Side-chain replacements in a nanobody against a Pseudoduganella DUF4348 protein

The target, from a DUF4348 domain-containing protein of Pseudoduganella: MKFQQIITLFFALSASMPWPAQAAAACPADFKAFVGKFESDPAFQRKHTRFPLAASRIDNQSQDEPFEVKYVIQDTSDKDAQRATWPTRARQASAGLKRTIAPEPGGVRAVTFSQPGTDYMFSFYFKKAGACWALVRFADHSL

The starting binder, a nanobody (VHH): DVQLQASGGGSVQAGGSLRLSCVASQNISSMLFMGWYRQVPGSQRERVALILGDDILYAGSVEGRFTISRDNAKNSIYLQMNNLKPEDSAVYYCRAPSRDTYWGQGTQVTVSS

The two are predicted to dock like this:
Amino acid sequence: MKFQQIITLFFALSASMPWPAQAAAACPADFKAFVGKFESDPAFQRKHTRFPLAASRIDNQSQDEPFEVKYVIQDTSDKDAQRATWPTRARQASAGLKRTIAPEPGGVRAVTFSQPGTDYMFSFYFKKAGACWALVRFADHSL
Amino acid sequence: DVQLQASGGGSVQAGGSLRLSCVASQNISSMLFMGWYRQVPGSQRERVALILGDDILYAGSVEGRFTISRDNAKNSIYLQMNNLKPEDSAVYYCRAPSRDTYWGQGTQVTVSS
């Protein structure tokens, strides 16, 4: 039995209405506004994430001193990419995450999520990249 | 690398007070967070109190009894521990943001009933 499925690609023709072309999303000059767009727009988030993404976590599995484990997230399909996923607003609310934005040395800006009363805490680090910002590092500070 | 040195531990009876100090080797005013952690034998190290930017976070078990503070001029953080309980007995460590964080030796707190 041979079933050849002919996949018919329907090209939807764009409406002929003269909408202004959506300008390539201009980068908000203000970092808080950039973070808002980064959080809410998946295409903008991918465009402004620098891969390979430097990442780290803390190994606290033993009674010995906790230590940092460094790794690299190659792209969005990497098995470790879910560990560095920006939390949705629903996830932030359900987990009671507090957001803190702070400057770091070298012109870096950090956005840190923390759950009060626990060890759960992780940071996204952004560098200025031309007129915009790019995510360049993720760190899971949780023990 | 940031080097941290914790001190001020000791033995006290339950209900007593201690003040821990932590001196950093680098300027702490630019650090994303600094905090106090503790570890009892047989357990994993846990967060006690944290300064994160302008925010302060406490473990539920110490809130209202412990106070973290920062003195940027002295490159130091402190933990004022009041109304100490036997379950507060641990080695206390200070922490700063670093990819190669040095925890140091910590300082022993022993609270007897």

The site is a face of target strands, including T100, T112, M121 and Y125, bordered by loops that carry N60 to P66, Q115 to D119, and H141 and L143. Numbering runs sequentially along each chain and follows no antibody scheme. All structures and effects described here are computed, not measured.

Binder G53, in CDR2, grazes target T100. True or false: G53S would boost predicted affinity.

Prediction: False; affinity stays about level, and glycine is retained. Serine only brushes target T100 and A102, probably too lightly to matter.

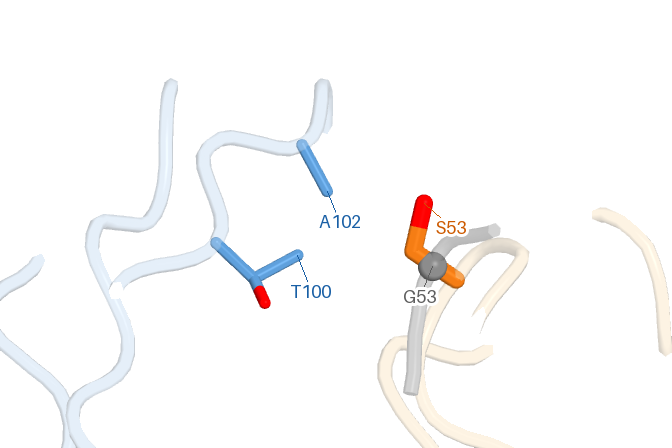
G53S beside target T100 and A102, with the old residue gray, the new one orange and the target's residues blue. These views use one predicted model apiece and draw its polar contacts as dashes; the text counts only contacts that most of the models share.

Binder L50, in CDR2, rests against target M121. Is the binder improved by L50S?

Prediction: It appears not; binding worsens greatly. No reliable bound arrangement emerges. A small polar serine presumably cannot replace leucine's hydrophobic contact with methionine.

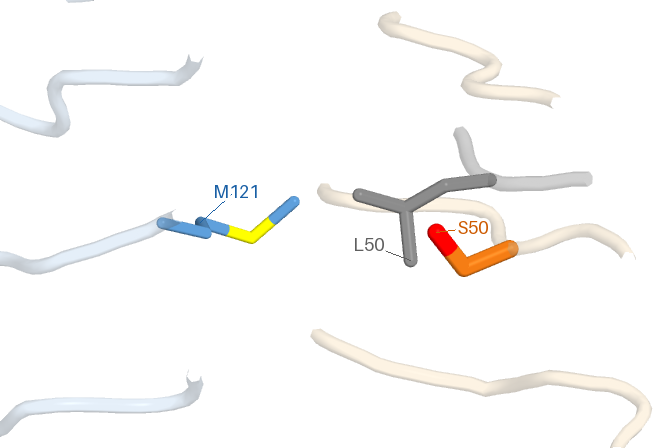
L50S beside target M121.

Binder D55, in CDR2, lies against target K98, forms a salt bridge with it and hydrogen-bonds to target T100. Following D55Y, how does binding compare with the best design so far?

Prediction: It is far weaker. The mutant's placement is uncertain, but losing the negative charge next to lysine is a likely cause.

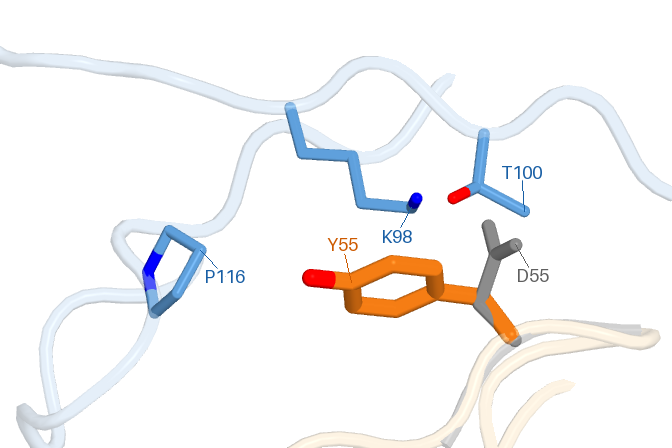
D55Y laid onto the earlier design's pose, with target K98, T100 and P116.

Binder L32, in CDR1, sits against target A110 and Y125. True or false: L32D would raise modelled affinity.

Prediction: False; affinity goes down. The complex is not confidently modelled. A carboxylate probably suits this largely nonpolar patch poorly, especially with target E104 nearby.

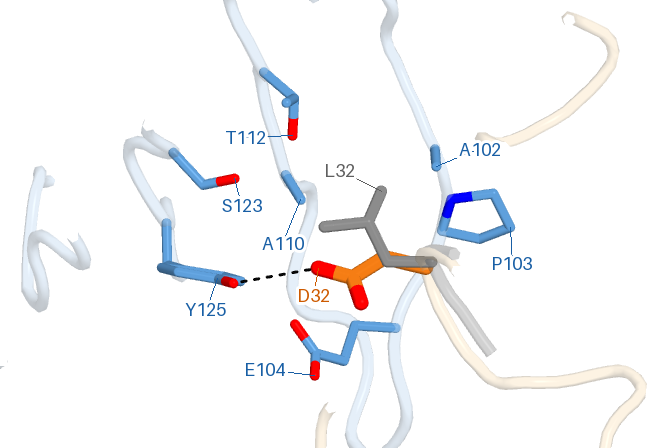
L32D among target E104, A110 and Y125.

Binder S30, in CDR1, lightly touches target E104 and P105. Does S30V improve the binder?

Prediction: It appears so, and S30V is carried forward. Valine makes the same glancing contacts, so they do not explain the gain.

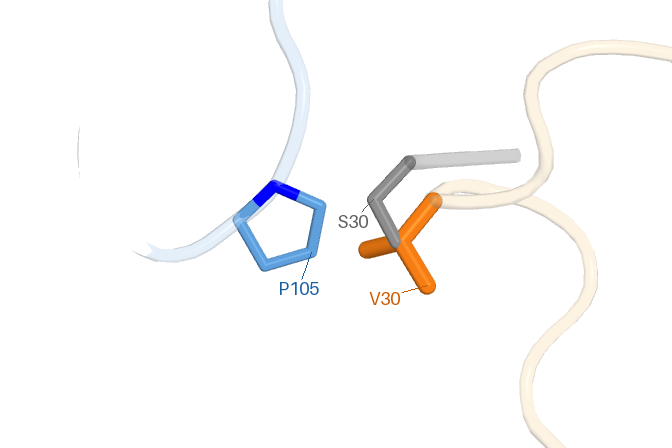
S30V beside target P105.

Binder G53 still lies just within reach of target T100. After G53P, how does the mutant compare with the best design so far?

Prediction: It binds far worse. No dependable pose is found. Since serine is tolerated here, the trouble may be proline's ring, which restricts the backbone.

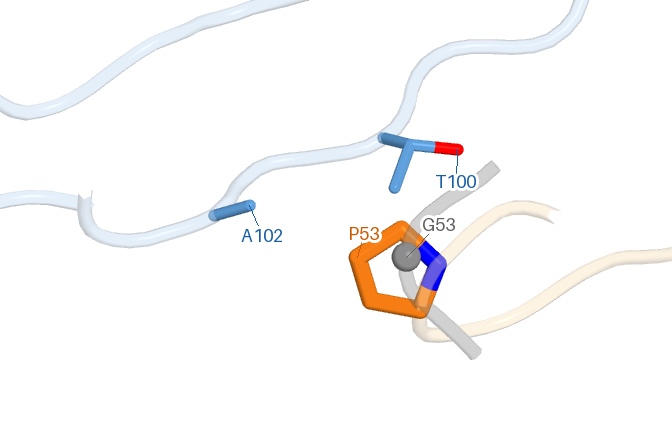
G53P beside target T100 and A102.

Binder Y102, in CDR3, skims target E65. True or false: Y102E would strengthen predicted binding.

Prediction: False; binding falls sharply. The binder cannot be placed with confidence. Repulsion from target E65 is plausible, as is the loss of aromatic support for CDR3.

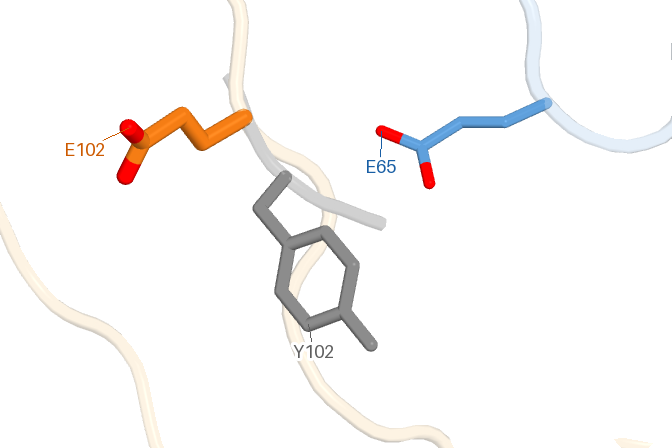
Y102E beside target E65.

Binder R95, in CDR3, hydrogen-bonds to the backbone of target H141. Is the binder improved by R95G?

Prediction: It appears not; binding worsens. Glycine makes no lasting contact, and binder W103 leaves target L143. Binder L32 gains contact with target E104, while binder R47 trades its bond to target T118 for a hydrogen bond and salt bridge with D119. These gains apparently fail to cover the losses.

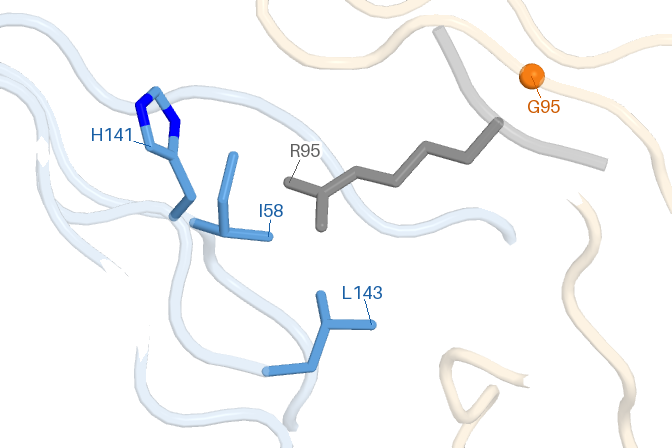
R95G with target I58, H141 and L143.

Binder L57, in CDR2, hardly reaches target K98 and S114. Following L57Q, how does binding compare with the best design so far?

Prediction: It is stronger, and L57Q joins S30V. Glutamine hydrogen-bonds to target S114 and leans on P116, suggesting that an amide suits this partly polar edge. Binder D100 regains a salt bridge to target K70 seen in the starting design, while binder D55 loses its bond to target T100.

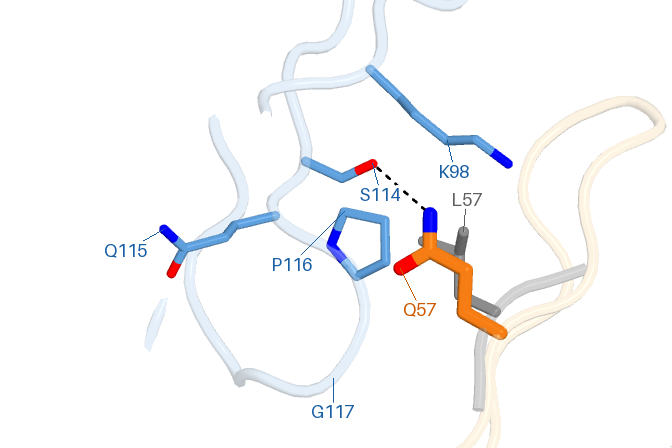
L57Q with target K98, S114 and P116.

Binder L32 still covers target A110 and Y125. True or false: L32A would increase computed affinity.

Prediction: False; affinity drops. Alanine instead touches target E104 and bonds to it through its own backbone. As with aspartate, the loss of leucine's nonpolar bulk is a likely cost.

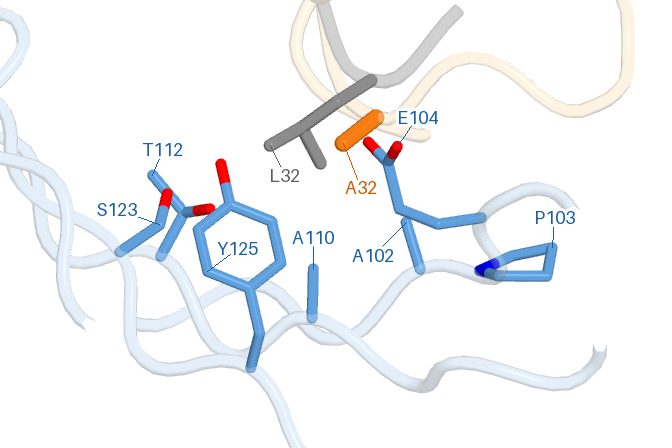
L32A among target E104, A110 and Y125.

Binder L50 meets target M121. Does L50V make a better binder?

Prediction: It appears not; binding is much worse. Valine keeps no stable target contact, and binder Q57 comes away from target P116. Taken with serine, this suggests that the position needs leucine's reach as well as hydrophobicity.

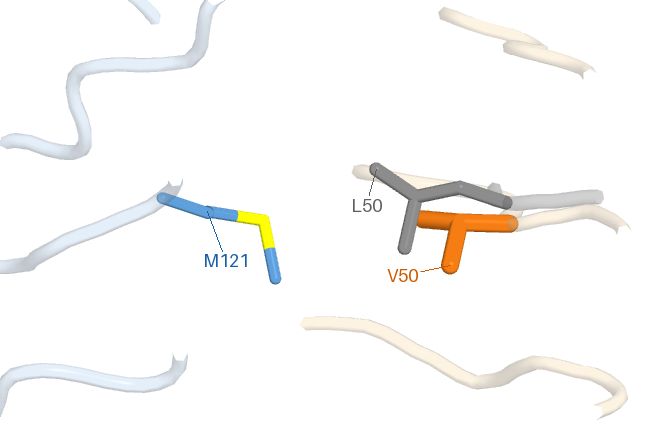
L50V beside target M121.

Binder Q57 bonds to target S114 and rests on P116. With Q57H, how does the mutant compare with the best design so far?

Prediction: It binds far more weakly. Histidine keeps the P116 contact but loses the S114 bond, perhaps because its ring cannot match the flexible amide's geometry. Binder L32 also leaves target Y125, and binder R47 loses its backbone bond to target D119.

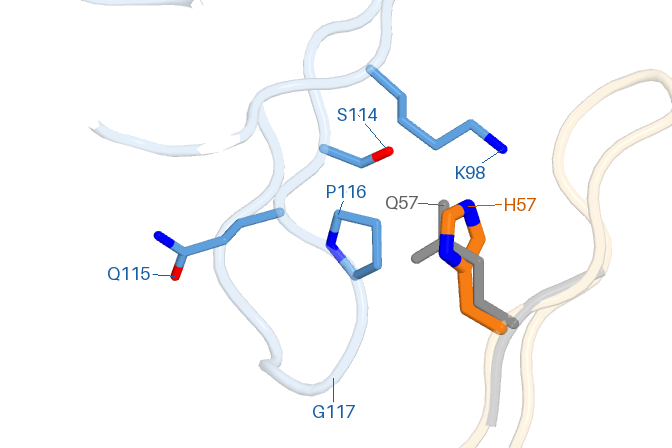
Q57H with target K98, S114 and P116.

Binder L52, in CDR2, nestles against target T100 and T112. True or false: L52Y would boost expected affinity.

Prediction: False; affinity falls steeply. There is no trustworthy pose to inspect, but tyrosine may be too large for the space over these threonines.

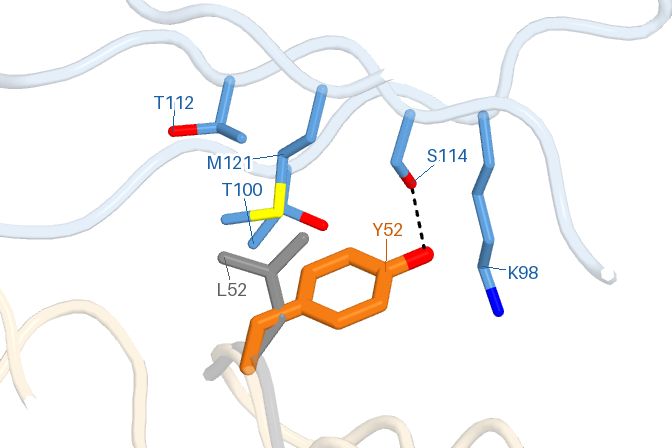
L52Y with target T100, T112 and their neighbours.

Binder V30 brushes target E104 and P105. Is the binder improved by V30F?

Prediction: It appears not; little changes, and valine stays. Phenylalanine touches the same residues just as faintly. The position may prefer a nonpolar side chain to serine without rewarding extra size.

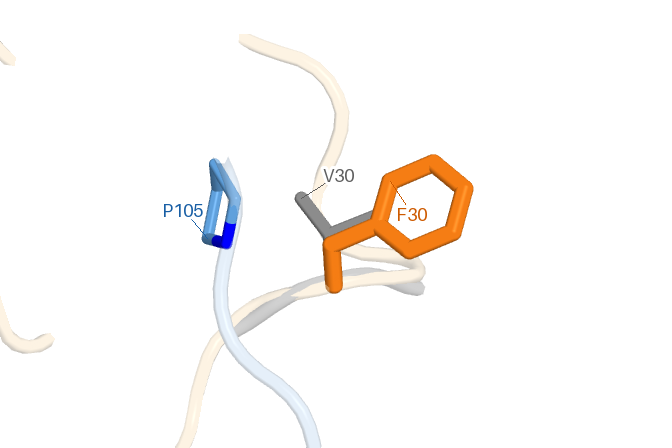
V30F beside target P105.

Binder R95 now lies against target H141 as well as bonding to its backbone. Following R95K, how does binding compare with the best design so far?

Prediction: It is weaker. Lysine keeps the charge but holds no consistent contact, so arginine's longer reach and guanidinium group probably matter.

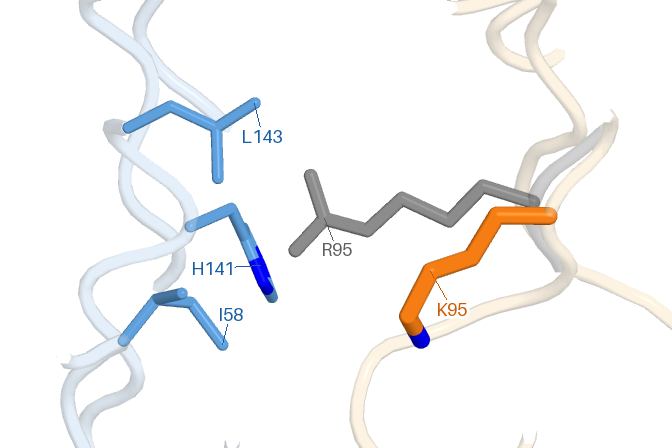
R95K with target I58, H141 and L143.

Binder P97, in CDR3, has no persistent contact with the target. True or false: P97Y would raise predicted affinity.

Prediction: True; affinity rises greatly, and P97Y is kept. Tyrosine hydrogen-bonds to target R137 and lies against H141, so both hydroxyl and ring seem useful. Binder R45 gains a salt bridge with target E65, although binder L32 loses its packing against target A110 and Y125.

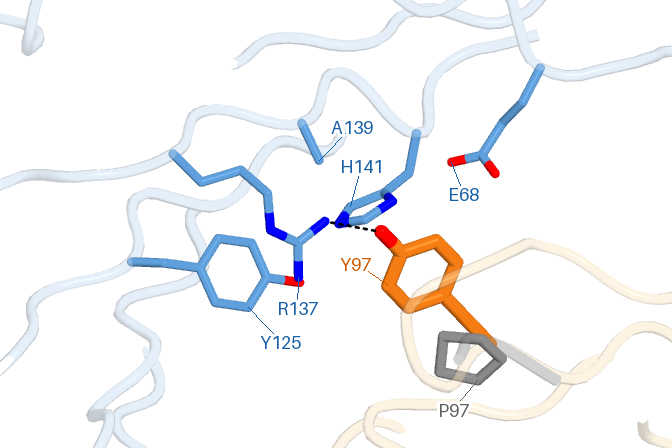
P97Y with target E68, Y125, R137, A139 and H141.

Binder T101, in CDR3, touches target I58 and bonds through its backbone to target E68. Does T101N improve the binder?

Prediction: It appears not; binding is about the same, and threonine stays. Asparagine preserves both contacts and adds packing against E68, which also gains a hydrogen bond from binder Y97. The cost of stripping water from these polar groups may offset the additions.

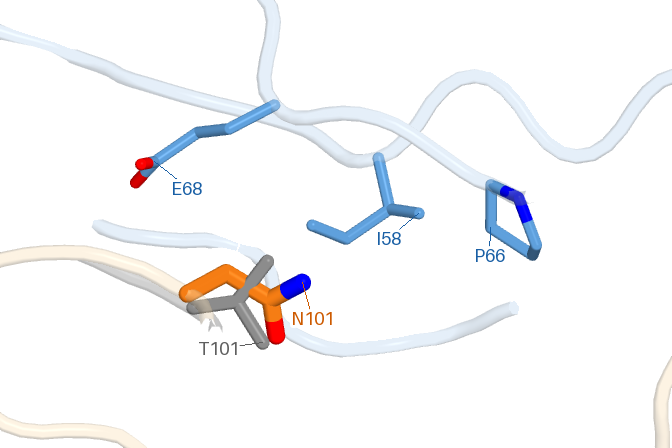
T101N with target I58, P66 and E68.

Binder R95 retains its bond to the backbone of target H141. After R95Y, how does the mutant compare with the best design so far?

Prediction: It binds much worse. Tyrosine finds no steady partner, and binder L52 lifts off target T100 and T112. Binder F33 now reaches T112, and binder R47 bonds to the backbone of target D119. Like glycine and lysine, tyrosine forfeits the H141 bond, and its bulk may also shift the interface.

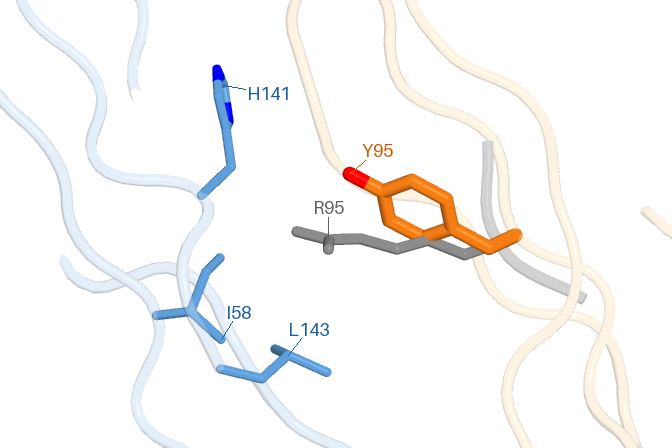
R95Y with target I58, H141 and L143.

The best design overall is S30V+L57Q+P97Y, which has a confidently modelled interface and is predicted to bind far better than the start: DVQLQASGGGSVQAGGSLRLSCVASQNISVMLFMGWYRQVPGSQRERVALILGDDIQYAGSVEGRFTISRDNAKNSIYLQMNNLKPEDSAVYYCRAYSRDTYWGQGTQVTVSS

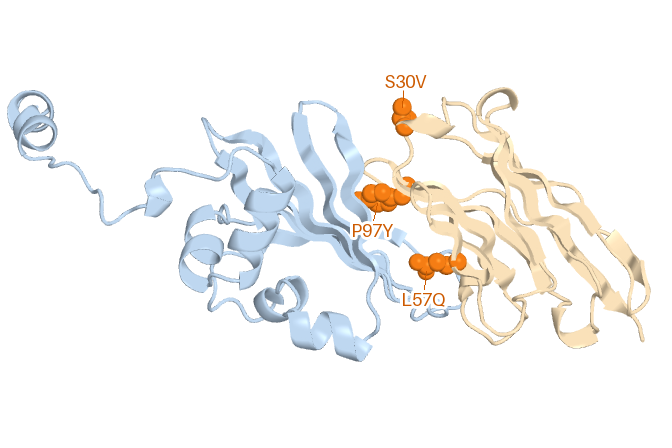
The final complex, with the target pale blue, the binder pale orange and the side chains of S30V+L57Q+P97Y as orange spheres.

Against this target, the predictions favor well-fitted nonpolar side chains over the strands: binder L50 and F33 on target M121, and binder L52 on target T100 and T112. Around these they favor specific polar partners: aspartate at binder 55 for target K98, glutamine at 57 for target S114, arginine at 95 for the backbone of target H141, and tyrosine at 97 for target R137 and H141. Valine or phenylalanine serves at binder 30. Leucine outperforms aspartate and alanine at binder 32, though that comparison precedes P97Y. Binder framework residues Y37, Q39, G42, Q44, R45, R47 and W103 meet the target's loops, but their importance is untested.

The predictions argue against shortening binder L50, placing tyrosine at 52, 55 or 95, putting proline at 53, or adding an acid at 102 near target E65. Even the mild-looking L50V, Q57H and R95K are expected to weaken binding, so reach and shape seem to matter here alongside chemical class.